# Designing a minibinder for an Asp23/Gls24 family protein

The target is an Asp23/Gls24 family envelope stress response protein from [Eubacterium] infirmum.

Target sequence: MSNESKHGDVHLSNDFIAICIASCVRTIEGVVDFDDSLPQNLSINMLRREAKASRGVKLYRKNDCLGIDLYIIVSYGVQIPQLAWHIQRTVKTYVKEIIGINTEEINVHVQGVRILGENL

Starting binder: MKIEEDFDLGEDETFAEWVERVEELAAALADEVEEVTFRLKPNAAAAEDELDEEGAEWLNEALDNGTLTVTAREGDDGTYSITYRFRRR

Backbone model:
């Protein structure tokens, strides 16, 4: 039994969904980037460009819903629990409204911090 | 050792104030446990405050040097939890 979007019967691949989620998260204030020191998804079906674009986003299924793990680097000084809550709400809304999938769990793993304006 | 506690908002406490209490307890436990998780009842975090508060300096330093990771989880019942994992030698 498929659990599909209320807006249509469009089925999107998990690889595409991960790229979309990564794009959304990168726009959130306080998020610097995903943790690029993590191993990439080792799926042989994923193009190298797609693997880079979705690095730090891991998807899984739970009870016909989507589970999401996000591995991120945040701006130095932010209150991490508040930022993580904001990320969870933003991603949940985005996935539901744009992709049409209900999310069961959204886990935000803050792996480190970076000082804005000092990158590079 | 891993510790997990239900840690509700106090009366009239904002989420930002709750976060400050959580950060203080995490600092106190940093040398005692491998990880600590604080759970907040469903929908309590929906009372979102301004995001202009600053996080504790010790926490940012530990994240920067790799001795701490922080994970926020949303449970399927809407429970919010935050886990501090301390890395030791």
């Amino acid at each position: 039994m498929s659990n599909e979007s209320k807006h249509g019967d469009v089925h999107l691949s998990n690889d595409f969904i991960a790229i979309c989620i990564a794009s959304c998260v990168r726009t959130i204030e306080g998020v610097v980037d995903f943790d690029d020191s993590l191993p990439q998804n080792l799926s042989i079906n994923m193009l190298r460009r797609e693997a880079k674009a979705s690095r730090g986003v891991k998807l899984y299924r739970k009870n016909d819903c989507l589970g999401i793990d996000l591995y991120i680097i945040v701006s130095y000084g932010v209150q991490i629990p508040q930022l993580a809550w904001h990320i969870q709400r933003t991603v949940k809304t985005y996935v539901k409204e744009i992709i049409g999938i209900n999310t069961e769990e959204i886990n935000v793993h803050v792996q480190g911090v970076r000082i804005l304006g000092e990158n590079l | 050792m891993k510790i997990e506690e239900d840690f509700d908002l106090g009366e009239d406490e904002t989420f930002a104030e709750w976060v400050e209490r959580v950060e203080e307890l995490a600092a106190a436990l940093a040398d005692e446990v491998e990880e600590v998780t604080f759970r907040l009842k469903p929908n309590a975090a929906a009372a979102e405050d301004e995001l202009d508060e600053e996080g504790a300096e010790w926490l940012n330093e530990a994240l920067d040097n790799g001795t701490l990771t922080v994970t926020a989880r949303e449970g399927d019942d809407g429970t919010y939890s935050i886990t501090y994992r301390f890395r030791r030698r």

All structures and effects here come from comparing computer predictions, not from measurements.

## A to N at position 72, R to H at 73, Y to I at 80

Binder A72 hydrogen-bonds to target Q88 and V108, R73 touches target N107, and Y80 meets target P81, W85 and Q88. Is this variant an upgrade?

Prediction: No, a large downgrade. Although N72 and H73 add contacts, position 80 keeps only target W85, and a salt bridge to target K92 disappears. Losing tyrosine's ring and hydroxyl may contribute. The starting design remains the incumbent until a variant beats it.

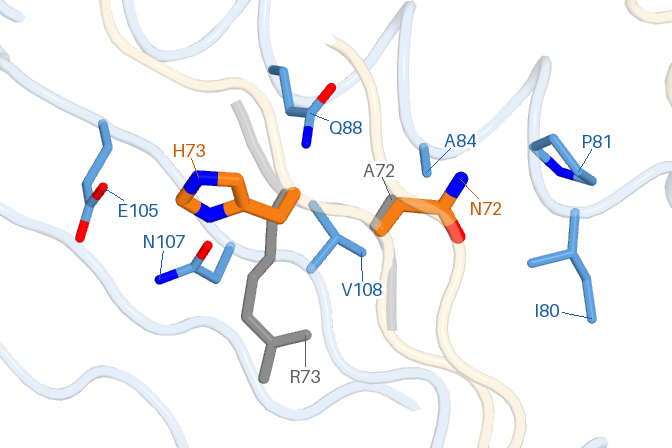
Positions 72 (A to N) and 73 (R to H) near target Q88, N107 and V108, with old side chains gray, new ones orange and the target blue. These views use one predicted model apiece and draw its polar contacts as dashes; some don't hold up in repeat predictions, and the text doesn't count them.

## L to I at position 51, G to L at 55, A to P at 72

Binder L51 touches target Q82 and H86, while G55 and A72 pair backbones with target G77 and V108. Is binding lost?

Prediction: Yes, it declines sharply, with no reliable placement. Proline lacks a backbone NH and probably disrupts strand pairing.

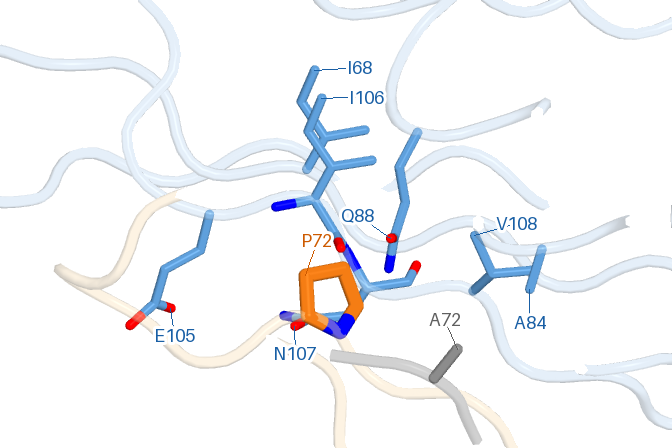
A to P at position 72, overlaid on the earlier pose near target Q88 and V108.

## L to I at position 59, D to R at 64, E to W at 74

Binder L59 touches target I80, D64 touches target V113, and E74 forms salt bridges with target R89 and K92. Does this variant bind more strongly?

Prediction: Yes, it appears to. W74 lies against target W85, Q88, R89 and K92, R64 adds target Y76, and I59 recedes. Broad aromatic packing may outweigh exposed salt bridges. All three substitutions carry forward.

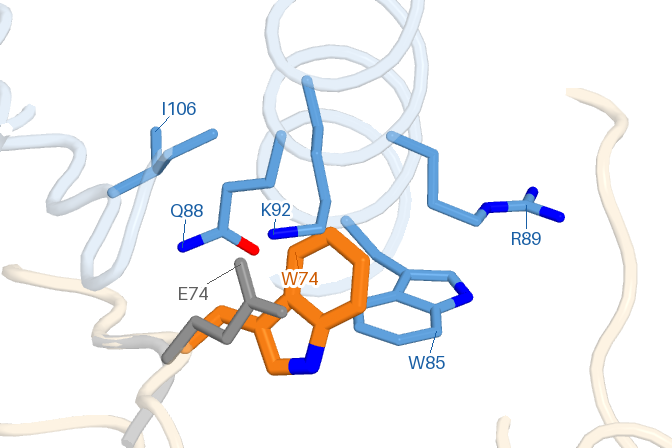
E to W at position 74, beside target W85, Q88, R89 and K92.

## D to R at position 52, L to R at 68, I to L at 82

Binder D52 has no lasting contact, L68 grazes target Q111, and I82 touches target P81. Is this variant worse than the incumbent?

Prediction: Yes, far worse, with no dependable pose. These few contacts do not explain it.

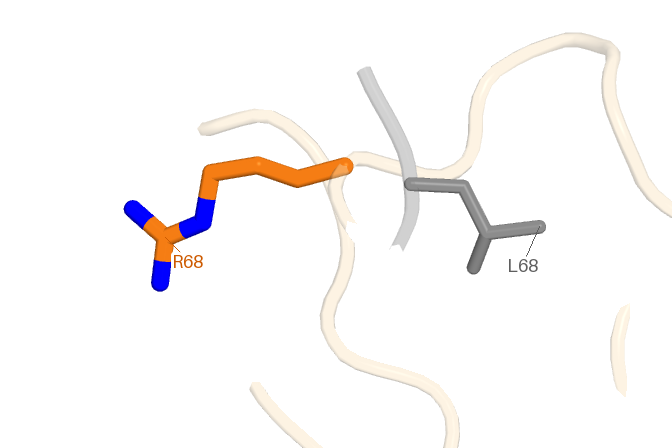
L to R at position 68, overlaid on the earlier pose, with no target residue nearby.

## A to L at positions 56 and 72

Binder A56 makes no consistent contact, and A72 bonds through its backbone to target Q88 and V108. Is this an upgrade?

Prediction: No, more of a sidegrade. L72 reaches target P81 and A84, but packing lost elsewhere may cancel the gain.

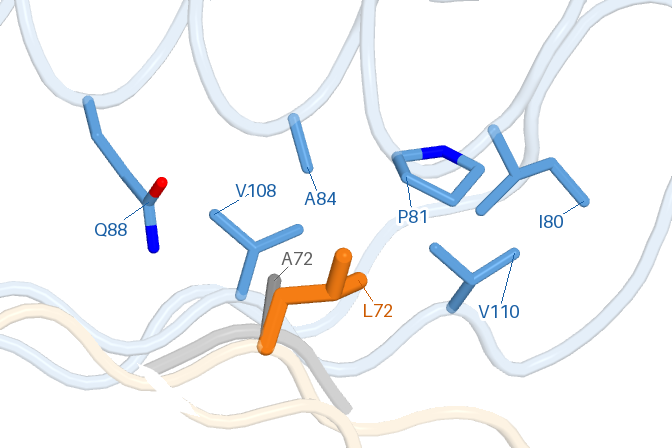
A to L at position 72, near target P81 and A84.

## E to F at position 23, E to R at 61, Y to V at 84

Binder E23 and Y84 brush target P81, while E61 hydrogen-bonds to target Y76. Is binding lost?

Prediction: Yes, it falls steeply, and the pose is uncertain. Changing side-chain sizes so much could disturb the binder's fold.

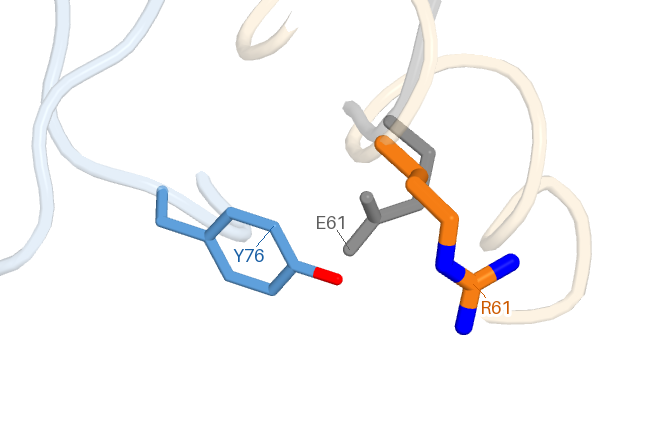
E to R at position 61, with target Y76.

## N to I at position 60, L to I at 68

Binder N60 touches target Y76 and hydrogen-bonds to the target G77 backbone; L68 skims target Q111. Does this variant bind more strongly?

Prediction: No, it appears much weaker. I60 still packs but cannot make that bond, and binder E61 and R64 lose packing. The target loop probably prefers a polar partner.

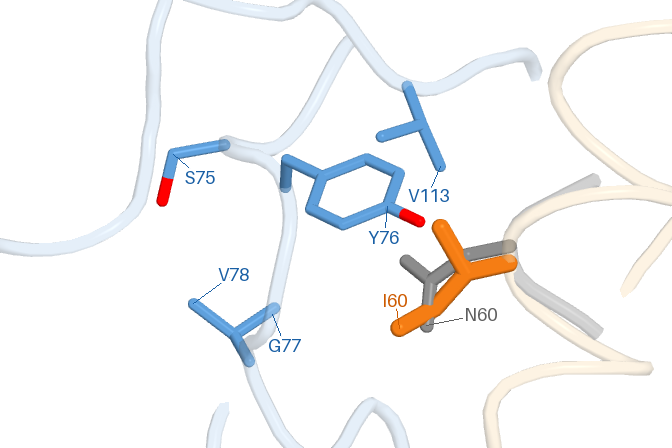
N to I at position 60, beside target Y76, G77 and V113.

## E to R at position 54, E to I at 61, Y to G at 80

Binder E54 grazes target G77 and Q79, E61 bonds to target Y76, and Y80 meets target P81 and W85. Is this variant worse than the incumbent?

Prediction: Yes, far worse, with no trustworthy pose. Glycine removes a contacting ring and may destabilize its strand.

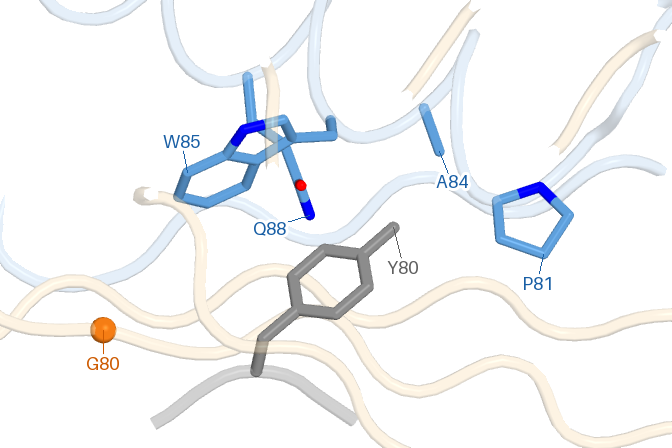
Y to G at position 80, overlaid on the earlier pose near target P81 and W85.

## L to M at position 63, A to F at 72

Binder L63 touches target I80, V110, G112 and V113; A72 offers only backbone bonds. Is this an upgrade?

Prediction: Yes, an upgrade. M63 keeps the same partners, while F72 adds target I80, P81, A84 and V110. Its ring plausibly fills this hydrophobic patch better than alanine or leucine. Both substitutions carry forward.

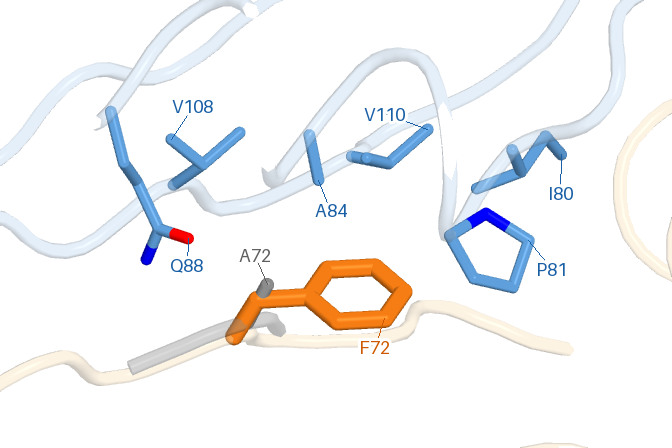
A to F at position 72, among target I80, P81, A84 and V110.

## A to K at position 47, E to G at 48, E to Y at 61

Binder A47 and E48 brush target R89, and E61 bonds to target Y76. Is binding lost?

Prediction: No, it is preserved. Y61 only grazes target Y76, suggesting that the hydrogen bond is dispensable. The incumbent stays.

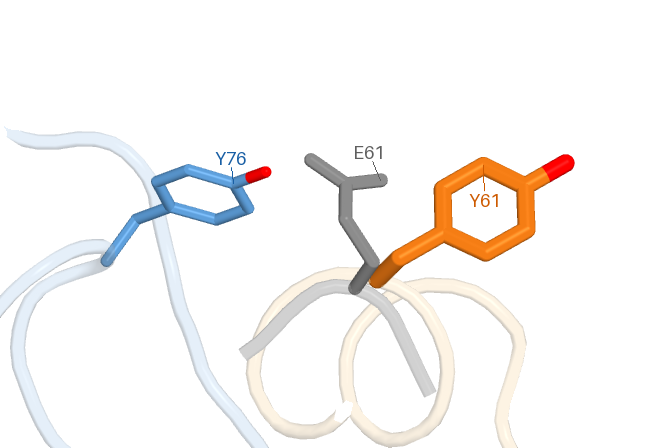
E to Y at position 61, beside target Y76.

## N to K at position 60, T to D at 69, F to A at 72

Binder N60 bonds to target G77, T69 touches target Q111, and F72 covers the hydrophobic patch. Does this variant bind more strongly?

Prediction: No, it appears weaker. K60 loses the bond, D69 withdraws, and A72 vacates the patch. Any of these could contribute.

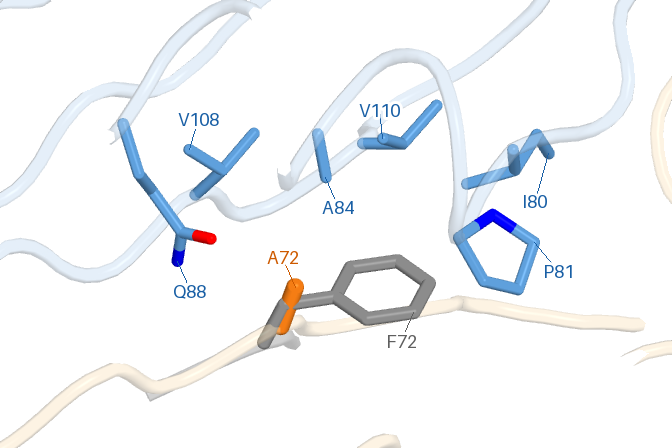
F to A at position 72, near target I80, P81, A84 and V110.

## E to G at position 53, V to I at 70, T to S at 79

Binder E53 and V70 make backbone bonds to target Q82 and V110; T79 has no regular partner. Is this variant worse than the incumbent?

Prediction: No, it is better. Those contacts persist, while binder A45 gains target W85 and D49 bonds to target R89. Glycine may let their loop settle closer. All three substitutions carry forward.

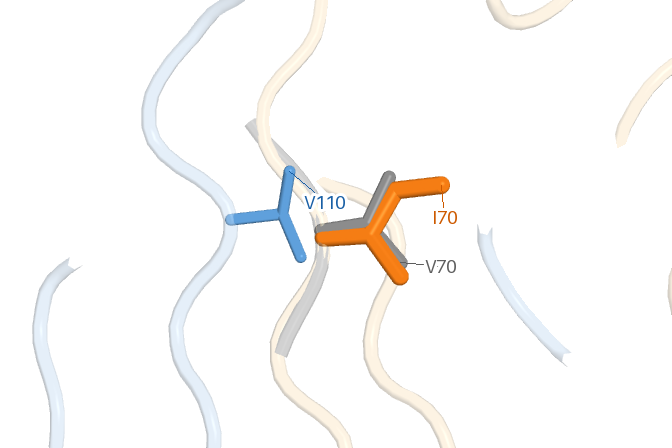
V to I at position 70, beside target V110.

## I to L at position 70, G to E at 75

Binder I70 pairs with target V110, and G75 skims target E104 and E105. Is this an upgrade?

Prediction: No, a downgrade. L70 gains target I80, but E75 approaches target E105, likely causing repulsion. Loop bonds to target W85 and R89 also vanish.

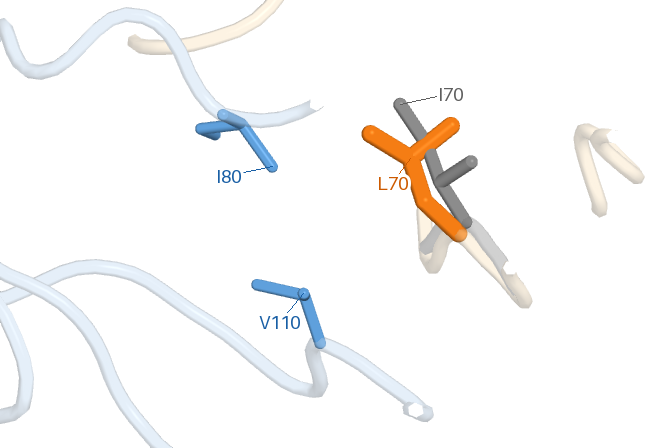
I to L at position 70, near target I80 and V110.

## E to D at position 48, E to P at 54, D to N at 76

Binder E48 has no stable contact, E54 brushes target Q79 and Q82, and D76 pairs with target E104 and salt-bridges target K92. Is binding lost?

Prediction: No, it is preserved. N76 exchanges the salt bridge for another hydrogen bond to target E104, perhaps an even trade. The incumbent stays.

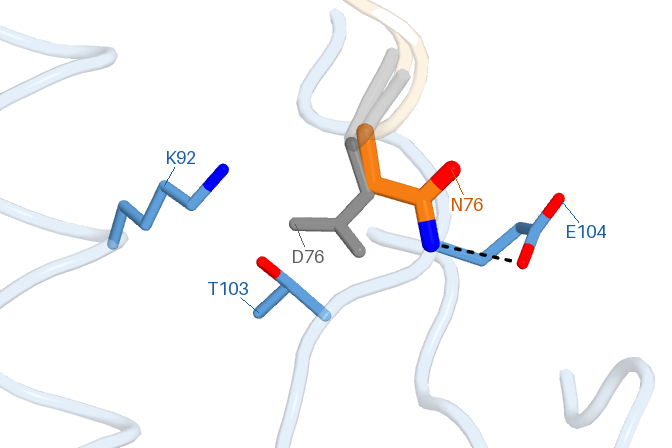
D to N at position 76, near target K92 and E104.

## L to A at position 9, K to R at 41

Neither binder residue consistently touches the target. Does this variant bind more strongly?

Prediction: No, it appears weaker. Both positions remain out of contact, yet binder A47 and D49 lose their bonds to the target, suggesting an indirect effect on that loop.

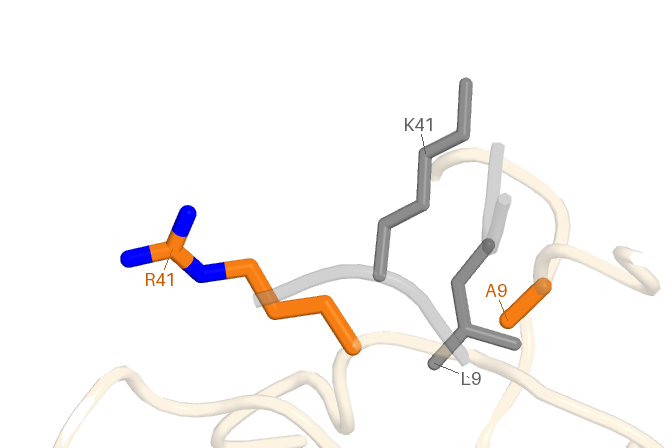
L to A at position 9 and K to R at 41, the old binder overlaid on the new pose, with no target residue nearby.

## L to G at position 51, E to L at 54, L to Y at 68

Binder L51 rests on target P81, Q82 and W85, while E54 and L68 make only glancing contacts. Is this variant worse than the incumbent?

Prediction: Yes, far worse. G51 merely brushes target Q82, and neighboring loop bonds disappear. Leucine probably anchors this loop.

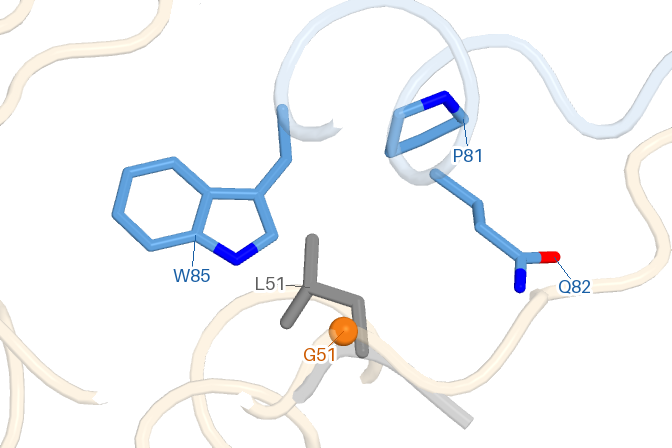
L to G at position 51, near target P81, Q82 and W85.

## A to K at position 45, R to F at 73

Binder A45 touches target W85, and R73 touches target N107. Is this an upgrade?

Prediction: No, a downgrade. F73 keeps its partner, but K45 loses contact and loop bonds to target R89 break. Lysine may be too long or too positive here.

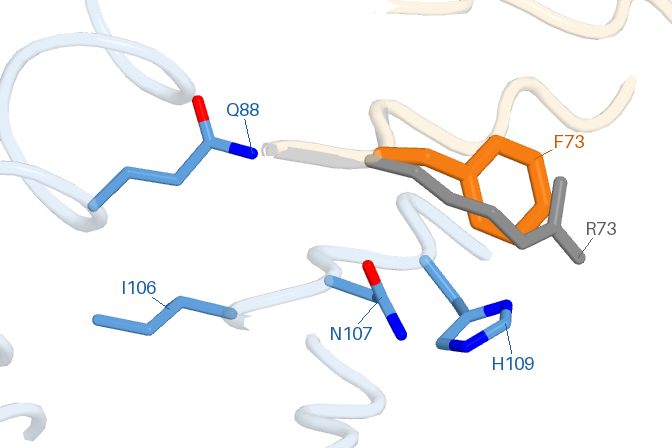
R to F at position 73, near target N107 and H109.

## What this target wants

The best design, predicted to bind far better than the start, carries I59, R64, W74, M63, F72, G53, I70 and S79: MKIEEDFDLGEDETFAEWVERVEELAAALADEVEEVTFRLKPNAAAAEDELDGEGAEWINEAMRNGTLTITFRWGDDGSYSITYRFRRR

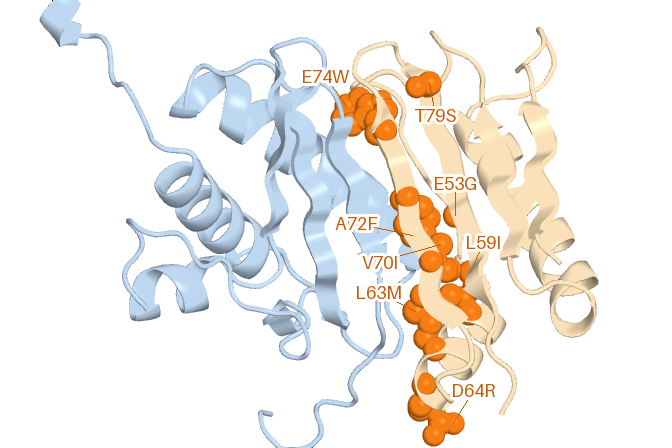
The final complex, target pale blue and binder pale orange, with substituted side chains as orange spheres.

Because substitutions came in groups, individual roles are inferred. The predictions favor a binder strand spanning positions 70 to 74, paired with target V110, V108 and I106. They favor aromatics at 72, against the hydrophobic patch around target I80 and A84, and at 74 and 80, against target W85 and Q88. Hydrophobic side chains suit binder positions 51 and 63, asparagine at 60 suits the target G77 backbone, and small residues at 45 and 53 accompany a loop that grips target W85 and R89.

They disfavor proline in the pairing strand, glycine at 51 or 80, and an added acid at 75 beside target E105.